# Antibody mutations against a molybdopterin synthase sulfur carrier subunit

The target was the molybdopterin synthase sulfur carrier subunit from Planctomycetota: MPSTLLFFARARDLAGTDRARLEGPPPATVGELRRVLLDRYPALAPIAPHLLIAVNQAYAQDPDSIPDGAEIAVFPPVSGG

The starting Fv, numbered sequentially along each chain, was: VH: EVQLVQSGAEVKKPGESLKISCKGSGYSFVRYLIGWVRQMPGKGLEWMGIIQLINSDTRYSPSFQGQVTISADKSISTAYLQWSSLKASDTAMYYCARIGVIKYAADFWGQGTLVTVSS VL: DIVMTQSPDSLAVSLGERATINCKSSQSIYEDSLGKYLLAWYQQKPGQPPKLLIYWASTRASGVPDRFSGSGSGTDFTLTISSLQAEDVAVYYCQQNYMPPYTFGQGTKVEIK

Co-folded model of the target and the binder:
């Protein structure tokens, strides 16, 4: 199941889109997702290590697994604006 | 079930310090935000600030920046609001609320802590 | 700061009649990534904490009766109580959740006429 990526604030500006799909099975963990995001959206490099990730509307930590078909929200390290 | 339980009412004098608490239960505390809201007697709601518990970042309303400190102890699922030197104008009801990550709305509220500051 | 202005300041409505509360933001509160206006409505009954009624301008929070509805676009938003009941006597607040400080409107007191 594809996952939905939502990009907020500066992460949106750097990714060049407000949303996208991540085809196939998701990365095993949120930590791996950070690498996948940087590979696909190289402009995220300045903030990539500090991106905040939410999975299905709750903040996630790097060891967390990602459910198939998840909604994944990506925020810059300074959230809210 | 989600609950936010706040510390009890306080009666203080100007110049005294105070730290009030908000304990969350029934959900994964670290994965959400906690906001603080002031309501002066007979007045409306004022947004004071927010703590993003996943990384302990705080953001304050300009009206409260430098006037209070928002903090948390994640090991006991508790957020705090504190003053180093209370003023009579700090007399108010103080609410904590859980803030949803994508909703950003305050979906669960504590019962409130009444703080009275008088000579 | 985004200023949230409610109207009217108070409203008296007969039981079973429609109550309408307006809220205006001083600038856009539309979140492109969600396709939603980041506006919430809260109810505060005397002696109680506020309770979330509506988020994203029109999405009813869990457990909220369907007589409460939210609408609006641009900078103009409305909370409607389709058939006012006695337990709906309260002060109602709008709040923008788009950018800090996440400001509230001044409140609208709803009473039985």
């Amino acid at each position: 199941m594809p996952s939905t990526l939502l990009f907020f604030a500066r992460a949106r500006d750097l990714a060049g889109t407000d949303r996208a799909r991540l085809e196939g099975p998701p990365p095993a963990t949120v930590g791996e997702l950070r690498r996948v995001l940087l590979d696909r959206y190289p402009a995220l490099a300045p903030i990539a290590p500090h991106l905040l990730i939410a999975v299905n509307q709750a903040y996630a930590q790097d060891p967390d697994s990602i459910p198939d078909g998840a909604e994944i929200a990506v925020f810059p390290p300074v959230s809210g604006g | 079930e989600v609950q936010l339980v706040q510390s009890g009412a306080e009666v203080k004098k100007p110049g005294e310090s105070l730290k009030i608490s908000c304990k969350g239960s029934g959900y994964s505390f670290v994965r959400y935000l906690i906001g603080w809201v002031r309501q002066m007697p007979g007045k409306g709601l004022e947004w004071m600030g927010i703590i993003q518990l996943i990384n302990s970042d705080t953001r304050y309303s300009p009206s409260f920046q430098g006037q209070v400190t928002i903090s948390a102890d994640k090991s006991i699922s508790t957020a705090y609001l504190q003053w180093s030197s209370l003023k009579a104008s700090d007399t108010a009801m103080y609410y904590c609320a859980r803030i949803g990550v994508i909703k950003y709305a305050a979906d669960f509220w504590g019962q409130g802590t009444l703080v009275t500051v008088s000579s | 700061d985004i200023v949230m202005t409610q109207s009217p300041d108070s409203l008296a409505v007969s039981l079973g009649e429609r109550a309408t509360i307006n809220c205006k933001s001083s600038q856009s509160i539309y979140e492109d990534s969600l396709g939603k206006y980041l506006l919430a409505w809260y109810q505060q009954k005397p002696g109680q904490p506020p309770k979330l009624l509506i988020y994203w301008a029109s999405t009813r929070a869990s457990g909220v009766p369907d007589r409460f509805s939210g609408s609006g676009s641009g900078t103009d938003f409305t909370l409607t109580i389709s058939s006012l009941q006695a337990e709906d006597v309260a002060v109602y607040y709008c709040q923008q959740n788009y950018m800090p400080p996440y400001t509230f409107g001044q409140g609208t007191k709803v009473e039985i006429k």

All structures and outcomes described here were computed, and none was confirmed by experiment.

## Round 1: light G35R and Y98L

Neither light Gly35 nor Tyr98 had a steady hold on the target. The double mutant was predicted to outperform the starting design in binding and became the reference. Arg35 formed a salt bridge with target Asp18 and lay against target Arg19, despite their like charges. Leu98 made no lasting contact, so the arginine's reach was the likelier explanation, though it was not tested alone.

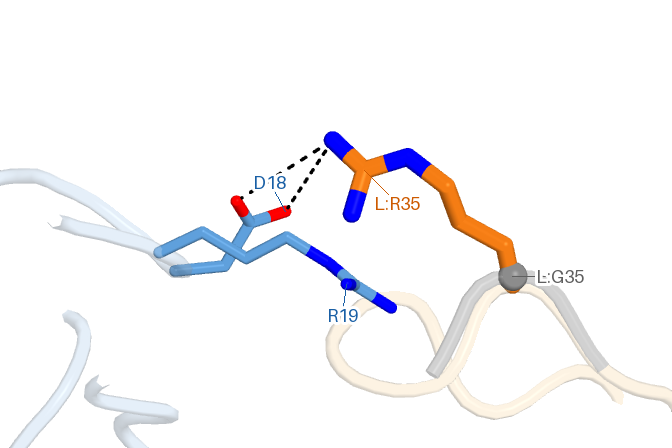
Light G35R beside target Asp18 and Arg19, with the old residue gray, the new orange and the target's residues blue. The close-ups each come from a single predicted structure, whose polar contacts are dashed; the text follows the consensus of the predictions, so the two can differ.

## Round 2: heavy L33S and light E31Q

Heavy Leu33 grazed target Tyr59 and Gly81, while light Glu31 rested on target Phe8 and paired with Arg12. The mutations left predicted binding on par with the reference and were not kept. Ser33 lost contact, and Gln31 retained only Phe8. Light Ser33 also lost its hydrogen bond to Arg12, but light Asp32 took over the salt bridge and light Tyr102 reached Gly81, which may have compensated.

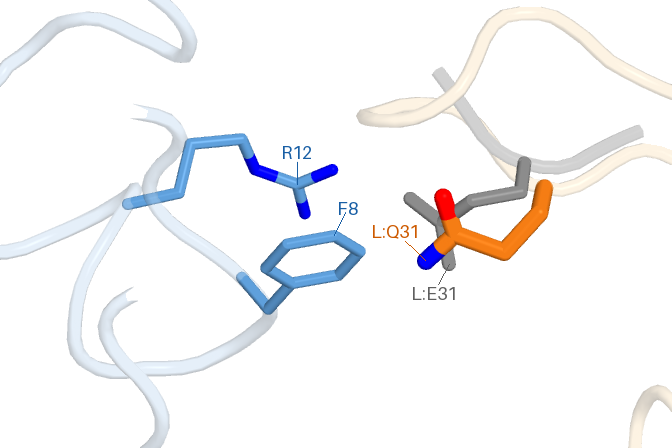
Light E31Q with target Phe8 and Arg12.

## Round 3: heavy R31H and I102T

Heavy Arg31 bonded to the backbone of target Tyr59 and formed a salt bridge with Asp64; heavy Ile102 touched target Phe8, Gln57 and Phe75. This variant was predicted to bind less avidly than the reference. His31 kept the backbone-to-backbone bond but offered Asp64 only a hydrogen bond, and Thr102 held only Phe8. Losing either the charge pair or the hydrophobic cover could have been responsible.

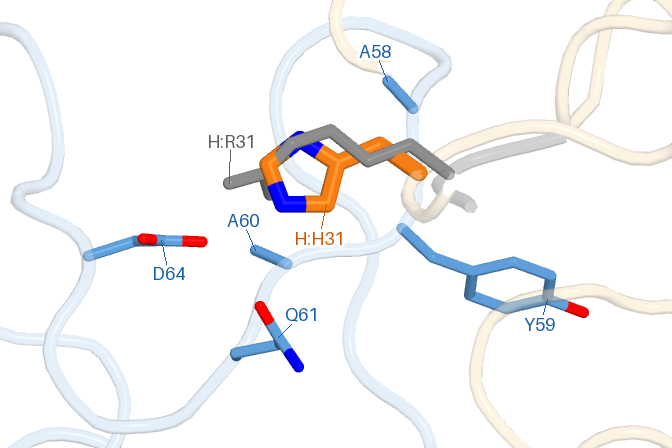
Heavy R31H with target Ala58 through Gln61 and Asp64.

## Round 4: heavy Y32R and light W56R

Heavy Tyr32 sat against target Ala58, and light Trp56 brushed target Gln57. With both replaced by arginine, the binder was predicted to underperform the reference. Arg32 traded Ala58 for a hydrogen bond to the Gln57 backbone, while Arg56 remained marginal. The new bond perhaps did not repay the loss of aromatic packing.

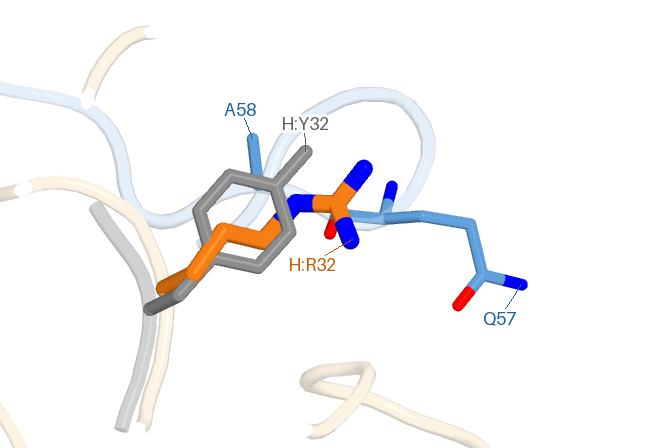
Heavy Y32R with target Gln57 and Ala58.

## Round 5: heavy L33N and Q52L, light D32S

Heavy Leu33 skimmed target Tyr59 and Gly81, heavy Gln52 hydrogen-bonded to Tyr59, and light Asp32 lay loosely by target Arg12 and Asp18. Together the mutations made modelled binding superior, and this became the reference.

Asn33 settled against Tyr59, Leu52 found target Val78, and Ser32 hydrogen-bonded to Asp18. A new hydrophobic contact and the removal of an acid beside an acid were both plausible gains, though neither was isolated. The improvement came even though light Arg35 lost its salt bridge and heavy Val101 left target Gln57 and Ala58.

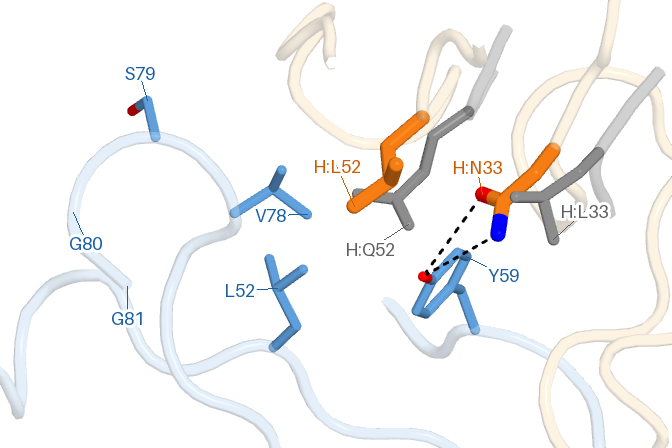
Heavy Q52L and L33N with target Leu52, Tyr59 and Val78 through Gly81.

## Round 6: light S32N and S33N

Light Ser32 bonded to target Asp18. Light Ser33 touched target Phe8 and hydrogen-bonded to Arg12 and the backbones of Phe7 and Arg19. The variant was expected to bind far less avidly than the reference. Asn32 lost the Asp18 bond; Asn33 met Asp18 and kept the backbone bonds but lost Arg12. Heavy Arg59 also released the target Val78 backbone. The longer amides probably fitted this polar site less well than hydroxyls.

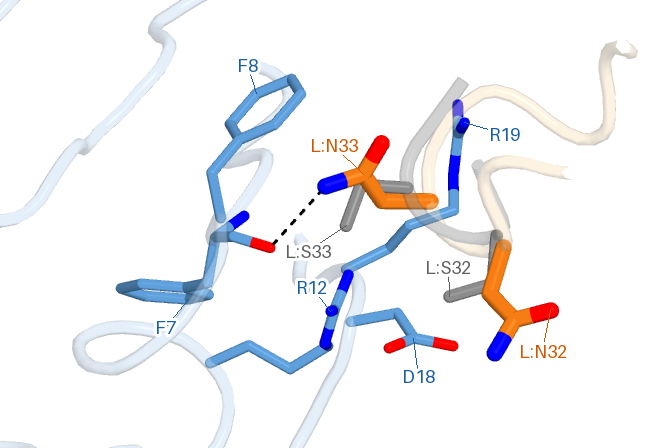
Light S33N and S32N with target Phe7, Phe8, Arg12, Asp18 and Arg19.

## Round 7: heavy V101F and light R35N

Heavy Val101 nestled against target Tyr59 and Phe75, and light Arg35 lay along target Arg19. Predicted binding fell far below the reference. Phe101 added target Ala54 and Ala73, but neighboring Ile102 lost both Phe8 and Phe75, suggesting that the ring displaced it. Asn35 made no steady contact, another possible cost.

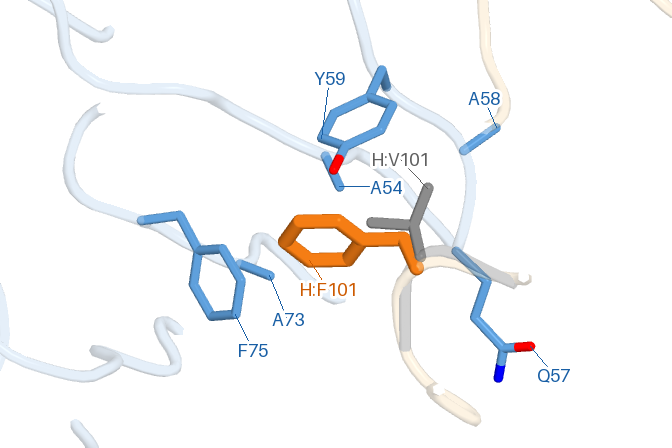
Heavy V101F with target Ala54, Gln57, Ala58, Tyr59, Ala73 and Phe75.

## Round 8: heavy N55I and light S33N

Heavy Asn55 hardly reached target Leu52, while light Ser33 held its hydrogen-bond network. In terms of computed binding, these mutations made the binder far inferior to the reference. Ile55 leaned on Leu52 and other heavy residues gained contacts, but Asn33 again lost target Arg12. Its recurrence in a large predicted drop cast suspicion on S33N.

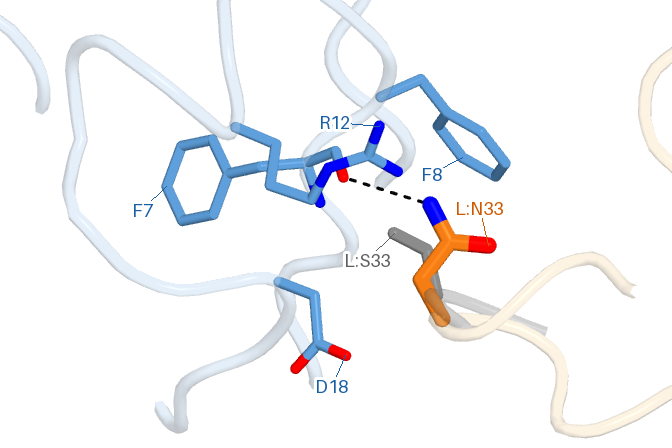
Light S33N with target Phe7, Phe8, Arg12 and Asp18.

## Round 9: heavy V30A and light R35L

Heavy Val30 grazed target Gln61, and light Arg35 contacted target Arg19. The variant was expected to bind less avidly than the reference. Neither replacement engaged the target, and heavy Arg59 lost its Val78 bond. As in round 7, arginine's length may have mattered even without a salt bridge.

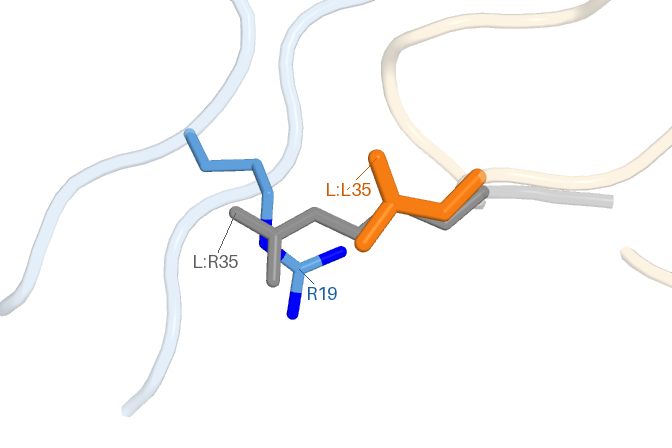
Light R35L with target Arg19.

## Round 10: heavy Y104G, light S33V and L38M

Heavy Tyr104 brushed target Phe8 and Phe75, light Ser33 bonded to target Phe7, Arg12 and Arg19, and light Leu38 had no steady partner. The triple mutant was predicted to underperform the reference. Gly104 and Met38 made no lasting contacts. Val33 touched target Leu6, Phe7, Phe8 and Asp18 but had no hydroxyl for Phe7 or Arg12. Light Glu31 and Ser32 lost their polar bonds, and heavy Ile102 left Phe8, so the disruption apparently spread.

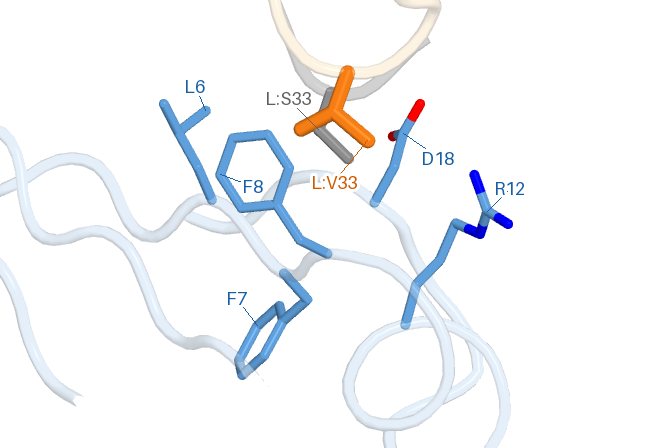
Light S33V with target Leu6, Phe7, Phe8, Arg12 and Asp18.

## Round 11: heavy V30Y and Y104N, light S33W

Heavy Val30 and Tyr104 lay at the fringe, by target Gln61 and the two phenylalanines respectively; light Ser33 was closely engaged. The variant's modelled binding was far inferior to the reference. Tyr30 bonded to target Asp64 while heavy Arg31 lost that salt bridge, and Asn104 lost contact. Trp33 covered target Phe8, Arg12 and Asp18 without serine's side-chain bonds, and light Ser32 released Asp18. Added bulk seemed a poor exchange for these polar interactions.

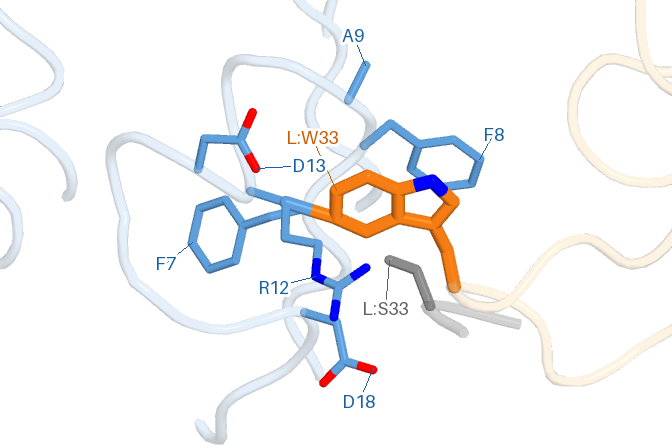
Light S33W with target Phe7, Phe8, Ala9, Arg12, Asp13 and Asp18.

## Round 12: heavy L52D and I54V, light S33I

Heavy Leu52 touched target Val78, heavy Ile54 spanned target Leu52, Tyr59 and Gln61, and light Ser33 bonded near target Phe8. The variant was expected to bind far less avidly than the reference. It could not be placed reliably, so contacts offered no explanation. A charge beside Val78, a shortened hydrophobe and the missing hydroxyl were all candidates.

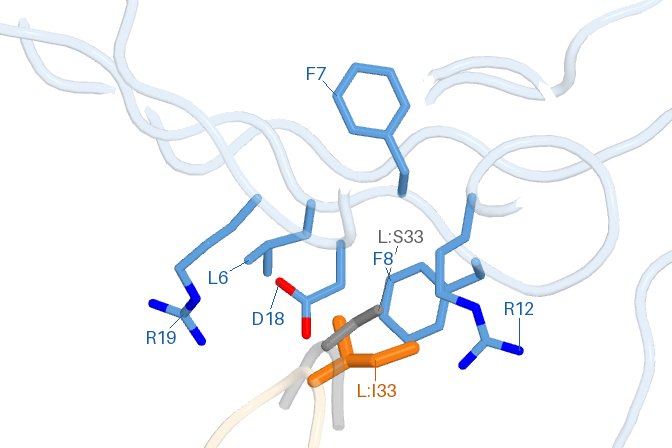
Light S33I with target Leu6, Phe7, Phe8, Arg12, Asp18 and Arg19.

## Round 13: heavy R31D and R59T, light S33G

Heavy Arg31 engaged target Tyr59, Gln61 and Asp64, heavy Arg59 bonded to the target Val78 backbone, and light Ser33 retained its network. The mutant was predicted to fall far short of the reference. Asp31 and Gly33 kept only their backbone bonds, and Thr59 lost contact. Stripping side-chain interactions from both chains, while putting an acid near Asp64, probably explained the drop.

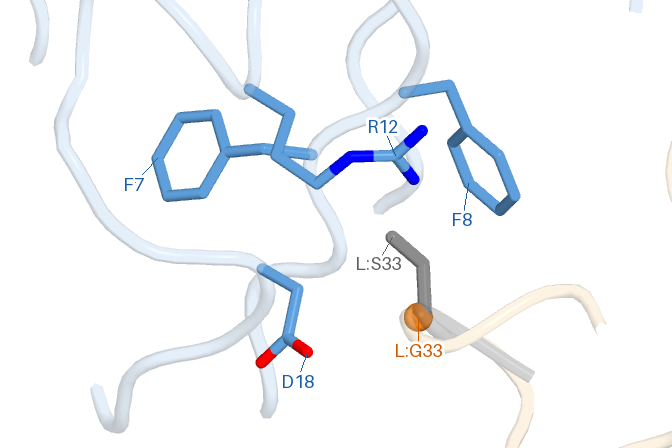
Light S33G with target Phe7, Phe8, Arg12 and Asp18.

## Round 14: heavy K103H, light E31L and L34V

Heavy Lys103 skimmed target Gln57. Light Glu31 and Leu34 both touched target Phe8, with Glu31 also pairing with Arg12. The mutations left computed binding far inferior to the reference. His103 engaged Gln57, but Val34 slipped off Phe8, and Leu31 kept Phe8 without the salt bridge. Light Ser33 lost Arg12 too, and heavy Ile102 left target Phe75. Unlike in round 2, no light Asp32 was available to compensate, which may have contributed.

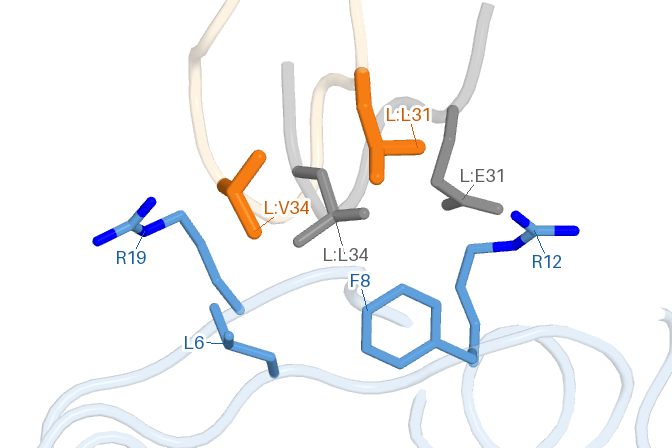
Light L34V and E31L with target Leu6, Phe8, Arg12 and Arg19.

## Round 15: heavy Y32W and N55Y

Heavy Tyr32 rested on target Ala58, and heavy Asn55 just reached target Leu52. The variant was predicted to bind far less avidly than the reference. No dependable binding geometry emerged, so crowding by the larger rings remained a guess.

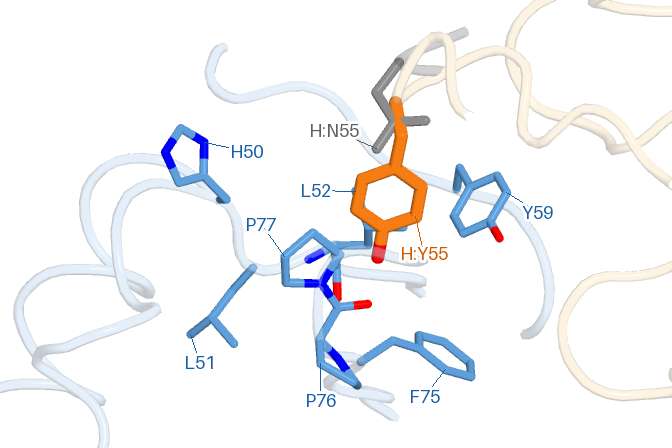
Heavy N55Y laid onto the earlier design's pose, with target His50, Leu51, Leu52, Tyr59 and Phe75 through Pro77.

## The resulting design

The best design came from round 5 and carried heavy L33N and Q52L with light D32S, G35R and Y98L. Its interface was modelled confidently, and its predicted binding was far better than the start's.

Its sequence was: VH: EVQLVQSGAEVKKPGESLKISCKGSGYSFVRYNIGWVRQMPGKGLEWMGIILLINSDTRYSPSFQGQVTISADKSISTAYLQWSSLKASDTAMYYCARIGVIKYAADFWGQGTLVTVSS VL: DIVMTQSPDSLAVSLGERATINCKSSQSIYESSLRKYLLAWYQQKPGQPPKLLIYWASTRASGVPDRFSGSGSGTDFTLTISSLQAEDVAVYYCQQNLMPPYTFGQGTKVEIK

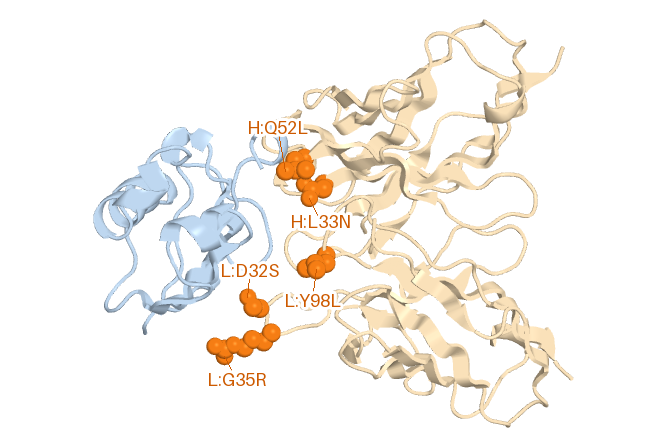
The whole complex, target pale blue and binder pale orange, with side chains that differ from the start as orange spheres.

## What the predictions favored

On the heavy chain, the predictions favored Arg31 facing target Tyr59 and Asp64, Tyr32 on Ala58, Asn33 against Tyr59, and Arg59 reaching the Val78 backbone. Moderate aliphatic side chains at heavy 52, 54, 101 and 102 suited the surface formed by target Val78, Leu52, Tyr59, Phe75 and Phe8.

On the light chain, they favored an acid at 31 for target Arg12, leucine at 34 for Phe8, a long arginine at 35, and small hydroxyls at 32 and 33. Every variant that replaced light Ser33 was predicted to fare worse, although each carried other mutations. The changes to avoid were acids near target Asp18 or Asp64, leaving Arg12 unpaired, and bulk that added contacts at the expense of existing ones.